# Designing a minibinder for a Stappiaceae DUF952 protein

How can a small helical binder satisfy a surface where greasy side chains, exposed backbone and charges of both signs lie close together? That is the problem at this site on a DUF952 domain-containing protein from Stappiaceae. All structures and binding outcomes here come from computation, with nothing measured.

Target sequence: MRRAFACHAVAGTRQGRQMTLIFKIVPKSLWQEAIGLGVFKGAPVDLQDGFIHFSAEDQVRETAAKHFAGQQELLLAAFDADSFGDKLKWETSRGGALFPHLYAPLDPTTALWVKDLPLSPDGSHDFPELAR

Starting binder: QEEEDEALYEELARYMGEERVEQMLEMYMEYLERKFGGKLSEEEVREHLRQFMRRHLERYRRRAAAQ

This is the structural model for those sequences.
Amino acid sequence: MRRAFACHAVAGTRQGRQMTLIFKIVPKSLWQEAIGLGVFKGAPVDLQDGFIHFSAEDQVRETAAKHFAGQQELLLAAFDADSFGDKLKWETSRGGALFPHLYAPLDPTTALWVKDLPLSPDGSHDFPELAR
Amino acid sequence: QEEEDEALYEELARYMGEERVEQMLEMYMEYLERKFGGKLSEEEVREHLRQFMRRHLERYRRRAAAQ
């Protein structure tokens, strides 16, 4: 019973063993500001729309090509979609696909990892490994 | 105007819950502050919020129609 508390808390980690990764592309300066504040309130488009935009694994390269082409000093941050509970909604966007939208401020320390997203010589972005 | 604003809010809250609507409005208020430098009158802010809520209601109505 003394370990029942620890087992049940740790059992939560066993129940969450399959993760759905979602990604945020963000300027380094904006992310650094968020780290300093302890909260990411949204990029300009997130504020304009009223929720934080994420991309799924099969969406994030197109997001980069459509919305970040040629931009330098970008970061790619990965999150566990299930960690947001009912604040994260998969909603139809233009084009009909479901995109992950967060209806809450984002705690930047909940990122599973944050990596550079550099430009390649051809002007596209060089993505790190997305899984794991 | 106040009656319309309340009706828009209530309908949007029926789709997504009051907590999410309040979060969306807070983010959009921040957007307006950054874009206009705090120079909008109260009436102008209300008009922006009204149009913002109408846009989101249209999204939810289209989703409901599409099933």

Each candidate is made from the best design so far, called the parent, and compared with it.

## M24F+R63M

Binder M24, in helix 2, rests on target G50 and Y103, while R63, in helix 3, forms a salt bridge with target E91 and a hydrogen bond to the T92 backbone. What happens with M24F+R63M?

The pair is predicted to be severely damaging, and the binder cannot be placed reliably. A rigid ring may fit poorly, and methionine cannot replace arginine's polar bonds, but either mutation could be responsible.

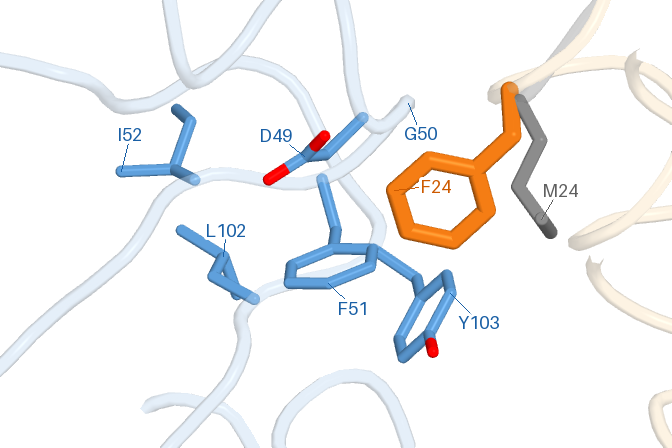
M24F overlaid on the parent's pose near target G50, F51 and Y103, with the old side chain gray, the new one orange and target residues blue. Only one of the repeated predictions is pictured each time, with dashes for its possible hydrogen bonds; only those that persist from model to model count as bonds in the text.

## M27F

Binder M27, in helix 2, nestles against target D46, L47, G50 and F51. How does the aromatic replacement M27F fare?

It is predicted to be highly damaging. No trustworthy complex emerges, perhaps because the ring cannot bend into the space that methionine occupies.

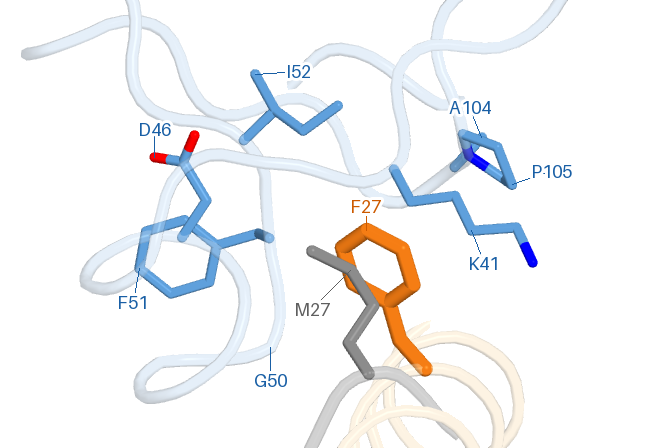
M27F near target D46, G50 and F51.

## M27V

What if M27V offers that same target patch a smaller side chain?

This too is predicted to be very damaging, leaving the binding mode uncertain. Valine is short and branched, so the two results together suggest that the position needs methionine's reach and flexibility.

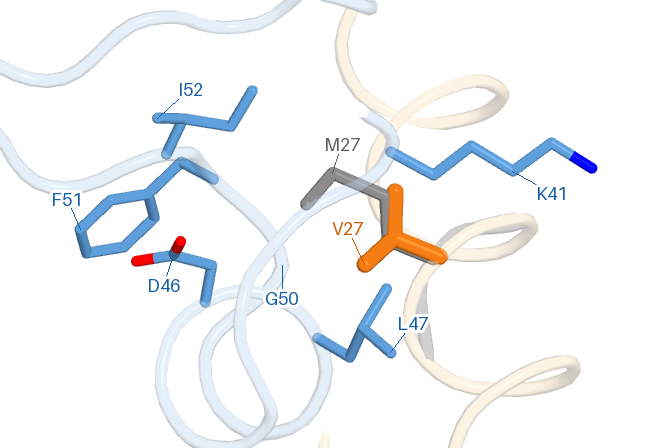
M27V overlaid on the parent's pose near target D46, L47, G50 and F51.

## R20L

Binder R20, in helix 2, hydrogen-bonds to the target's D86 backbone and lies against Y103 and positively charged K89. What does R20L do?

The mutation is predicted to be advantageous and joins the parent. Leucine keeps the contact with target Y103, while binder F52 gains one with target G50. Relief of charge repulsion probably outweighs the lost hydrogen bond.

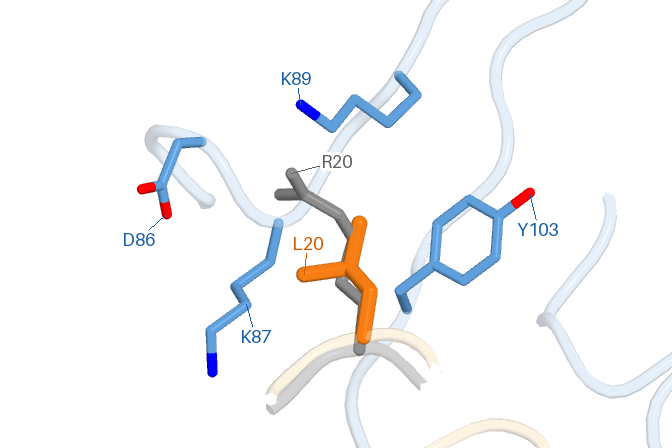
R20L near target D86, K89 and Y103.

## E22R

Binder E22, in helix 2, has no lasting contact with the target. Does reversing its charge with E22R matter?

Here it is predicted to be damaging, so E22 stays. Arginine finds no steady partner either, and the contacts do not explain the result.

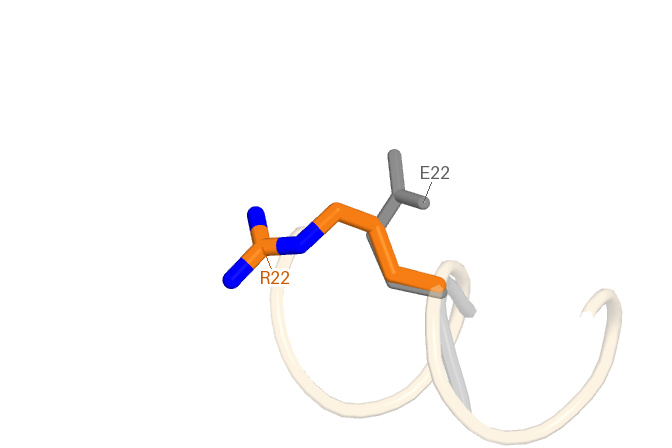
E22R, with no target residue close enough to draw.

## M24H

Binder M24 lies against target G50 and Y103. What follows when M24H puts a polar ring there?

The change is predicted to be severely damaging, with no dependable bound arrangement. Histidine may replace methionine's packing poorly in this parent, though no reliable contacts confirm that.

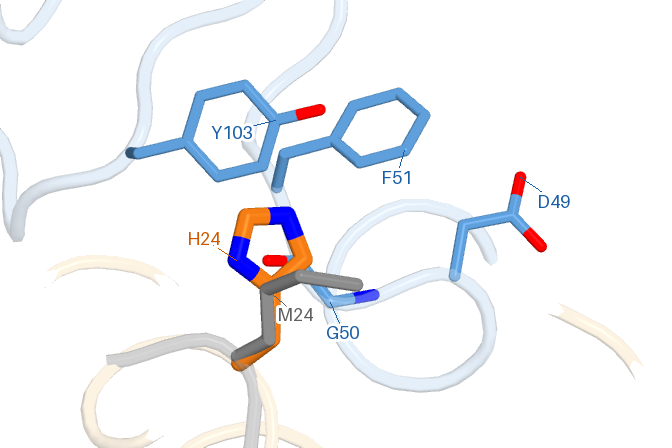
M24H overlaid on the parent's pose near target G50 and Y103.

## F52K

Binder F52, in helix 3, covers target D49 and G50. What comes of exchanging its ring for a charged chain through F52K?

This is predicted to be strongly advantageous, and the candidate becomes the parent. Lysine still touches target D49 and now hydrogen-bonds to the backbone of Q48 and D49. Its ammonium group probably suits the exposed carbonyl oxygens at the end of this target helix. The gain comes even though binder H56 loses its bond to target D49, and binder R59 its links to target E91 and Y103.

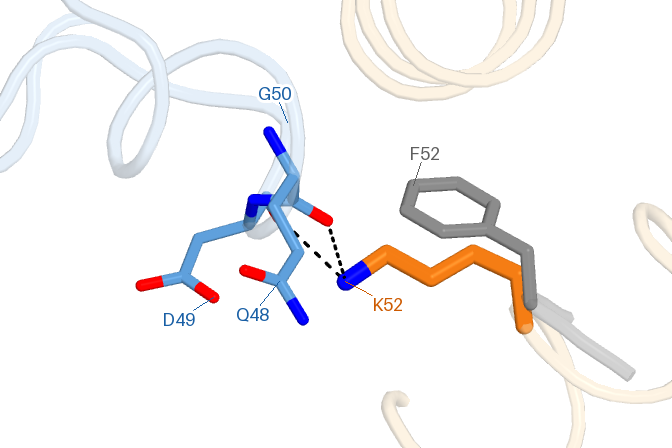
F52K near target Q48, D49 and G50.

## K52R

Binder K52 now bonds to the target backbone at Q48 and D49. How does K52R, with the same charge, compare?

Arginine is predicted to be damaging, so lysine remains. The bond to target Q48 survives, but the D49 contacts disappear, and binder R63 no longer rests on target T92. The shape of the charged group seems to matter.

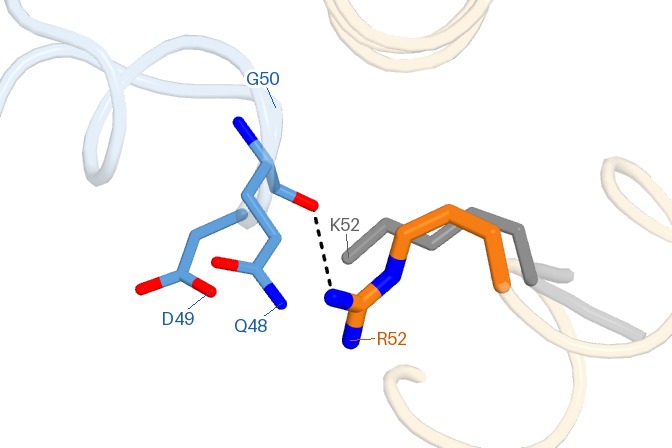
K52R near target Q48, D49 and G50.

## M24H+K52H

With binder M24 against target G50 and Y103, and binder K52 bonded to target Q48 and D49, what does M24H+K52H bring?

The combination is predicted to be very damaging, and the binder's placement is unresolved. Histidine is shorter than lysine and mostly neutral, so it may miss those backbone bonds. However, M24H alone fares badly in the previous parent, leaving the share of K52H unknown.

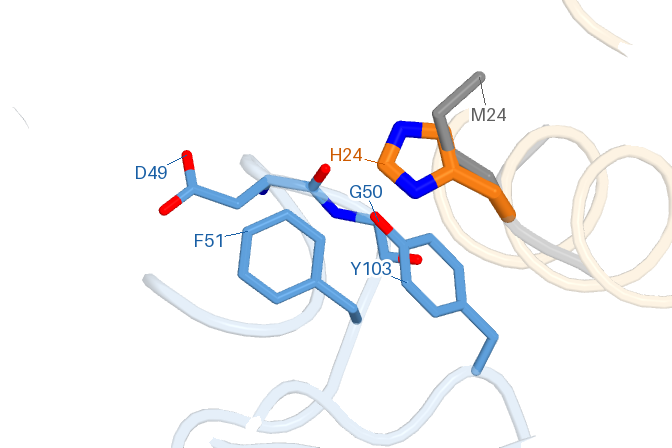
M24H overlaid on the parent's pose beside target D49, G50, F51 and Y103.

## M24L

Can M24L, which keeps the binder's side chain nonpolar, reproduce methionine's fit against target G50 and Y103?

Leucine is predicted to be highly damaging and yields no credible complex. Its branching may disturb the fit, which suggests that hydrophobicity alone is insufficient here.

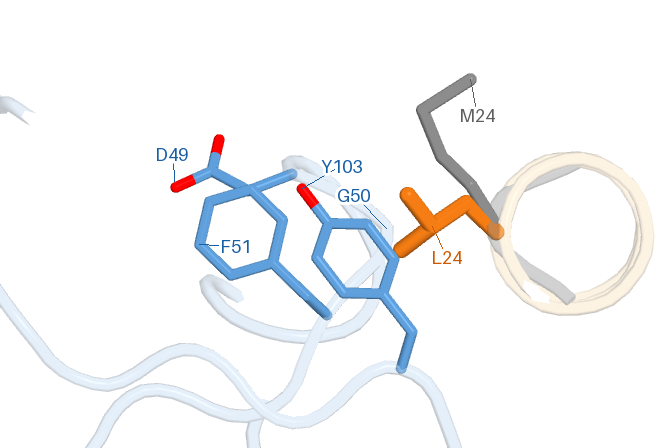
M24L overlaid on the parent's pose near target G50 and Y103.

## Y31K

Binder Y31, in helix 2, leans on target L47 and Q48. What is the effect of Y31K?

The candidate has a mutation predicted to be severely damaging, and it cannot be positioned with confidence. Lysine probably lacks the broad face needed to cover this patch, and would bring a charge near a nonpolar side chain.

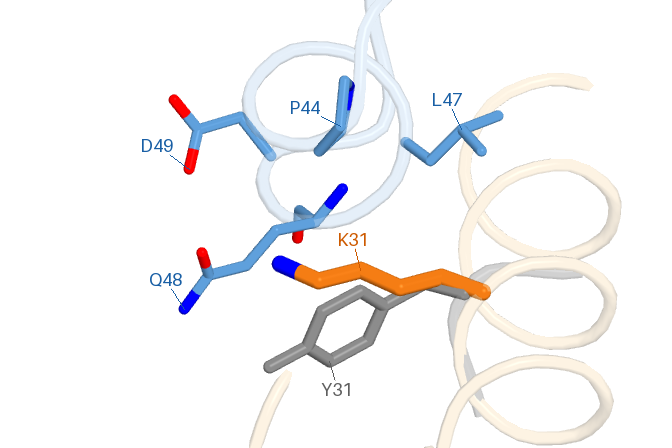
Y31K overlaid on the parent's pose near target P44, L47 and Q48.

## R34L+H56K

Binder R34, in helix 2, touches target L47, while H56, in helix 3, contacts target F51 and hydrogen-bonds to Y103. Where does R34L+H56K lead?

Together they are predicted to be advantageous, and both enter the parent. L34 settles against target P44, and K56 forms a salt bridge with target E91 while keeping the Y103 bond. Binder R63 loses its packing against target T92. Both new pairings make chemical sense, but their contributions cannot be separated.

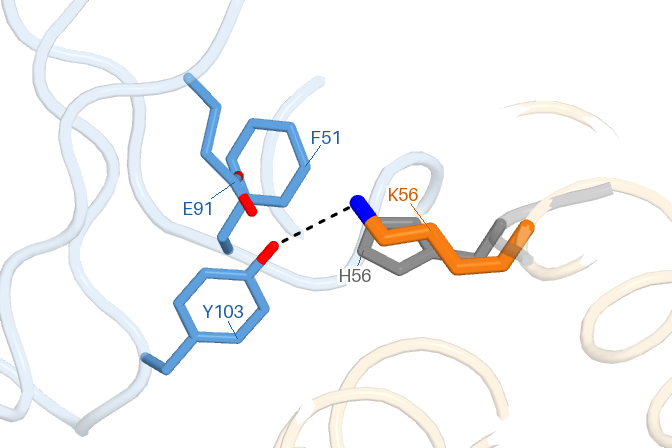
H56K near target F51, E91 and Y103.

## E22R

Binder E22 still lacks a steady target partner. How does E22R behave in the current parent?

This time it is predicted to be tolerated, with no clear gain, so the parent stands. Arginine again makes no lasting contact, leaving the difference between the two backgrounds unexplained.

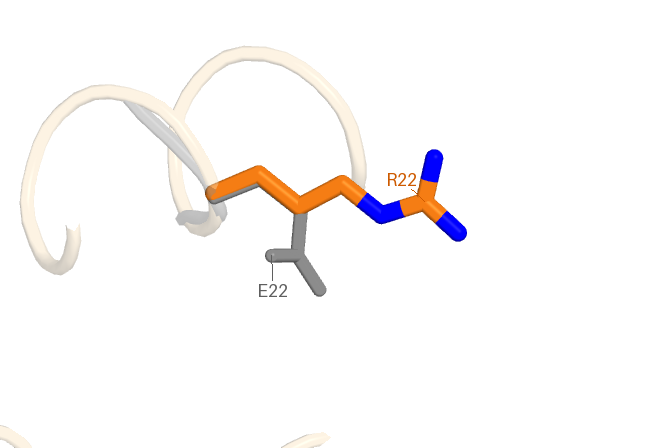
E22R, with no target residue within drawing range.

## K56R

Binder K56 links target E91 and Y103. What changes with K56R?

Very little: the swap is predicted to be tolerated, and the parent keeps lysine. Arginine makes both links, although binder K52 stops packing against target D49 and binder Y60 loses its hydrogen bond to target E91. Either positive side chain appears to serve here.

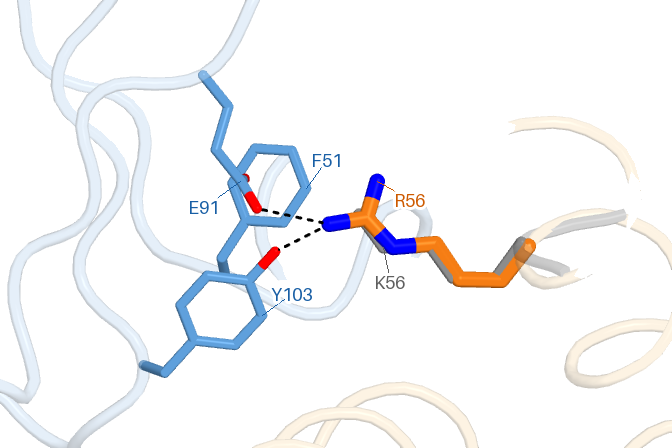
K56R near target F51, E91 and Y103.

## Y28F+E30M

In binder helix 2, Y28 touches target Q48 and E30 touches target L47. How does Y28F+E30M fare?

The pair is predicted to be neutral and is not carried forward. F28 still meets target Q48 and adds a backbone-to-backbone hydrogen bond with L47, while M30 contacts target K41 and L47. Binder R59 also gains a bond to the target's T92 backbone. Extra contacts need not improve predicted binding.

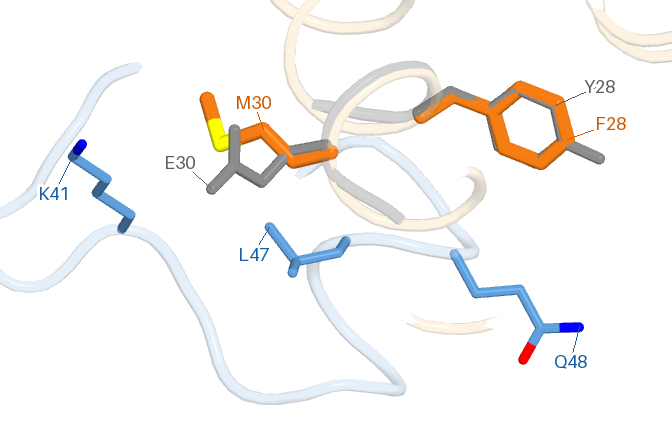
Y28F+E30M near target K41, L47 and Q48.

## M24H+E33R

Binder M24 still rests on target G50 and Y103, whereas E33, also in helix 2, has no steady target contact. What does M24H+E33R produce?

The combination is predicted to be tolerated, and the parent is unchanged. H24 keeps methionine's contacts and hydrogen-bonds to the target's G50 backbone, while binder K52 loses its packing against target D49. The improved parent may accommodate histidine better, or E33R may compensate; this candidate cannot distinguish the two.

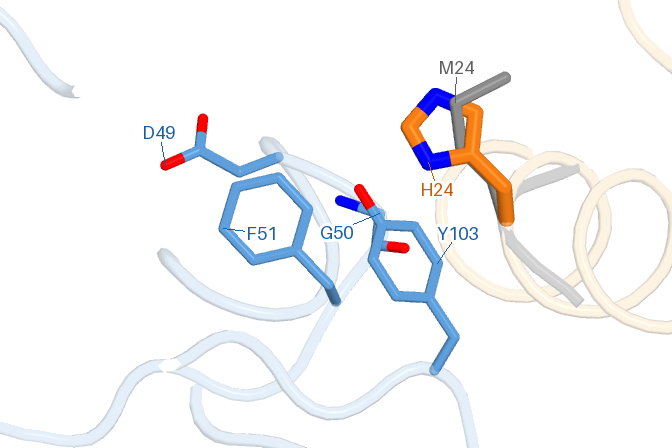
M24H near target D49, G50, F51 and Y103.

## R20L+R34L+F52K+H56K

Which design comes out best? It carries R20L+R34L+F52K+H56K, a set predicted to be strongly advantageous over the start, with a confidently modelled interface.

Final binder: QEEEDEALYEELARYMGEELVEQMLEMYMEYLELKFGGKLSEEEVREHLRQKMRRKLERYRRRAAAQ

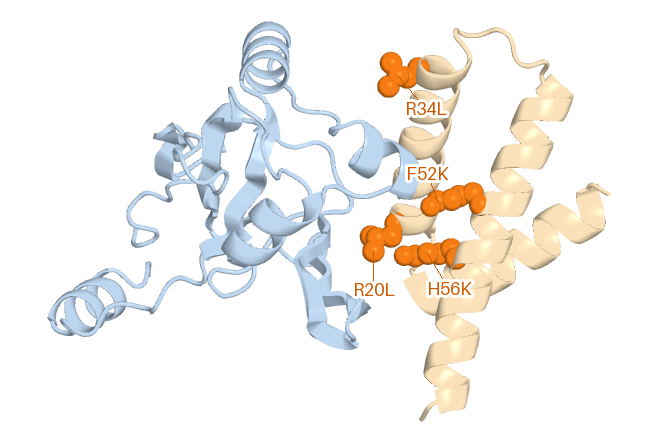
The final complex, with the target pale blue, the binder pale orange and side chains that differ from the start as orange spheres.

What, then, does this target want? Along binder helix 2, the predictions favor well-fitted nonpolar packing: leucine at 20 beside target K89 and Y103, methionine at 24 against target G50 and Y103, methionine at 27 against target L47 and F51, and tyrosine at 31 over target L47 and Q48. On helix 3, they favor positive hydrogen-bond donors: lysine at 52 for the target's Q48 and D49 backbone, and lysine or arginine at 56 for target E91 and Y103. Leucine at binder position 34 meets target P44, though its benefit is seen only together with H56K.

The predictions argue against phenylalanine or leucine at binder position 24, phenylalanine or valine at 27, lysine at 31, and arginine at 20 or 52. Histidine at 24 and arginine at 22 depend on the surrounding sequence and bring no predicted gain.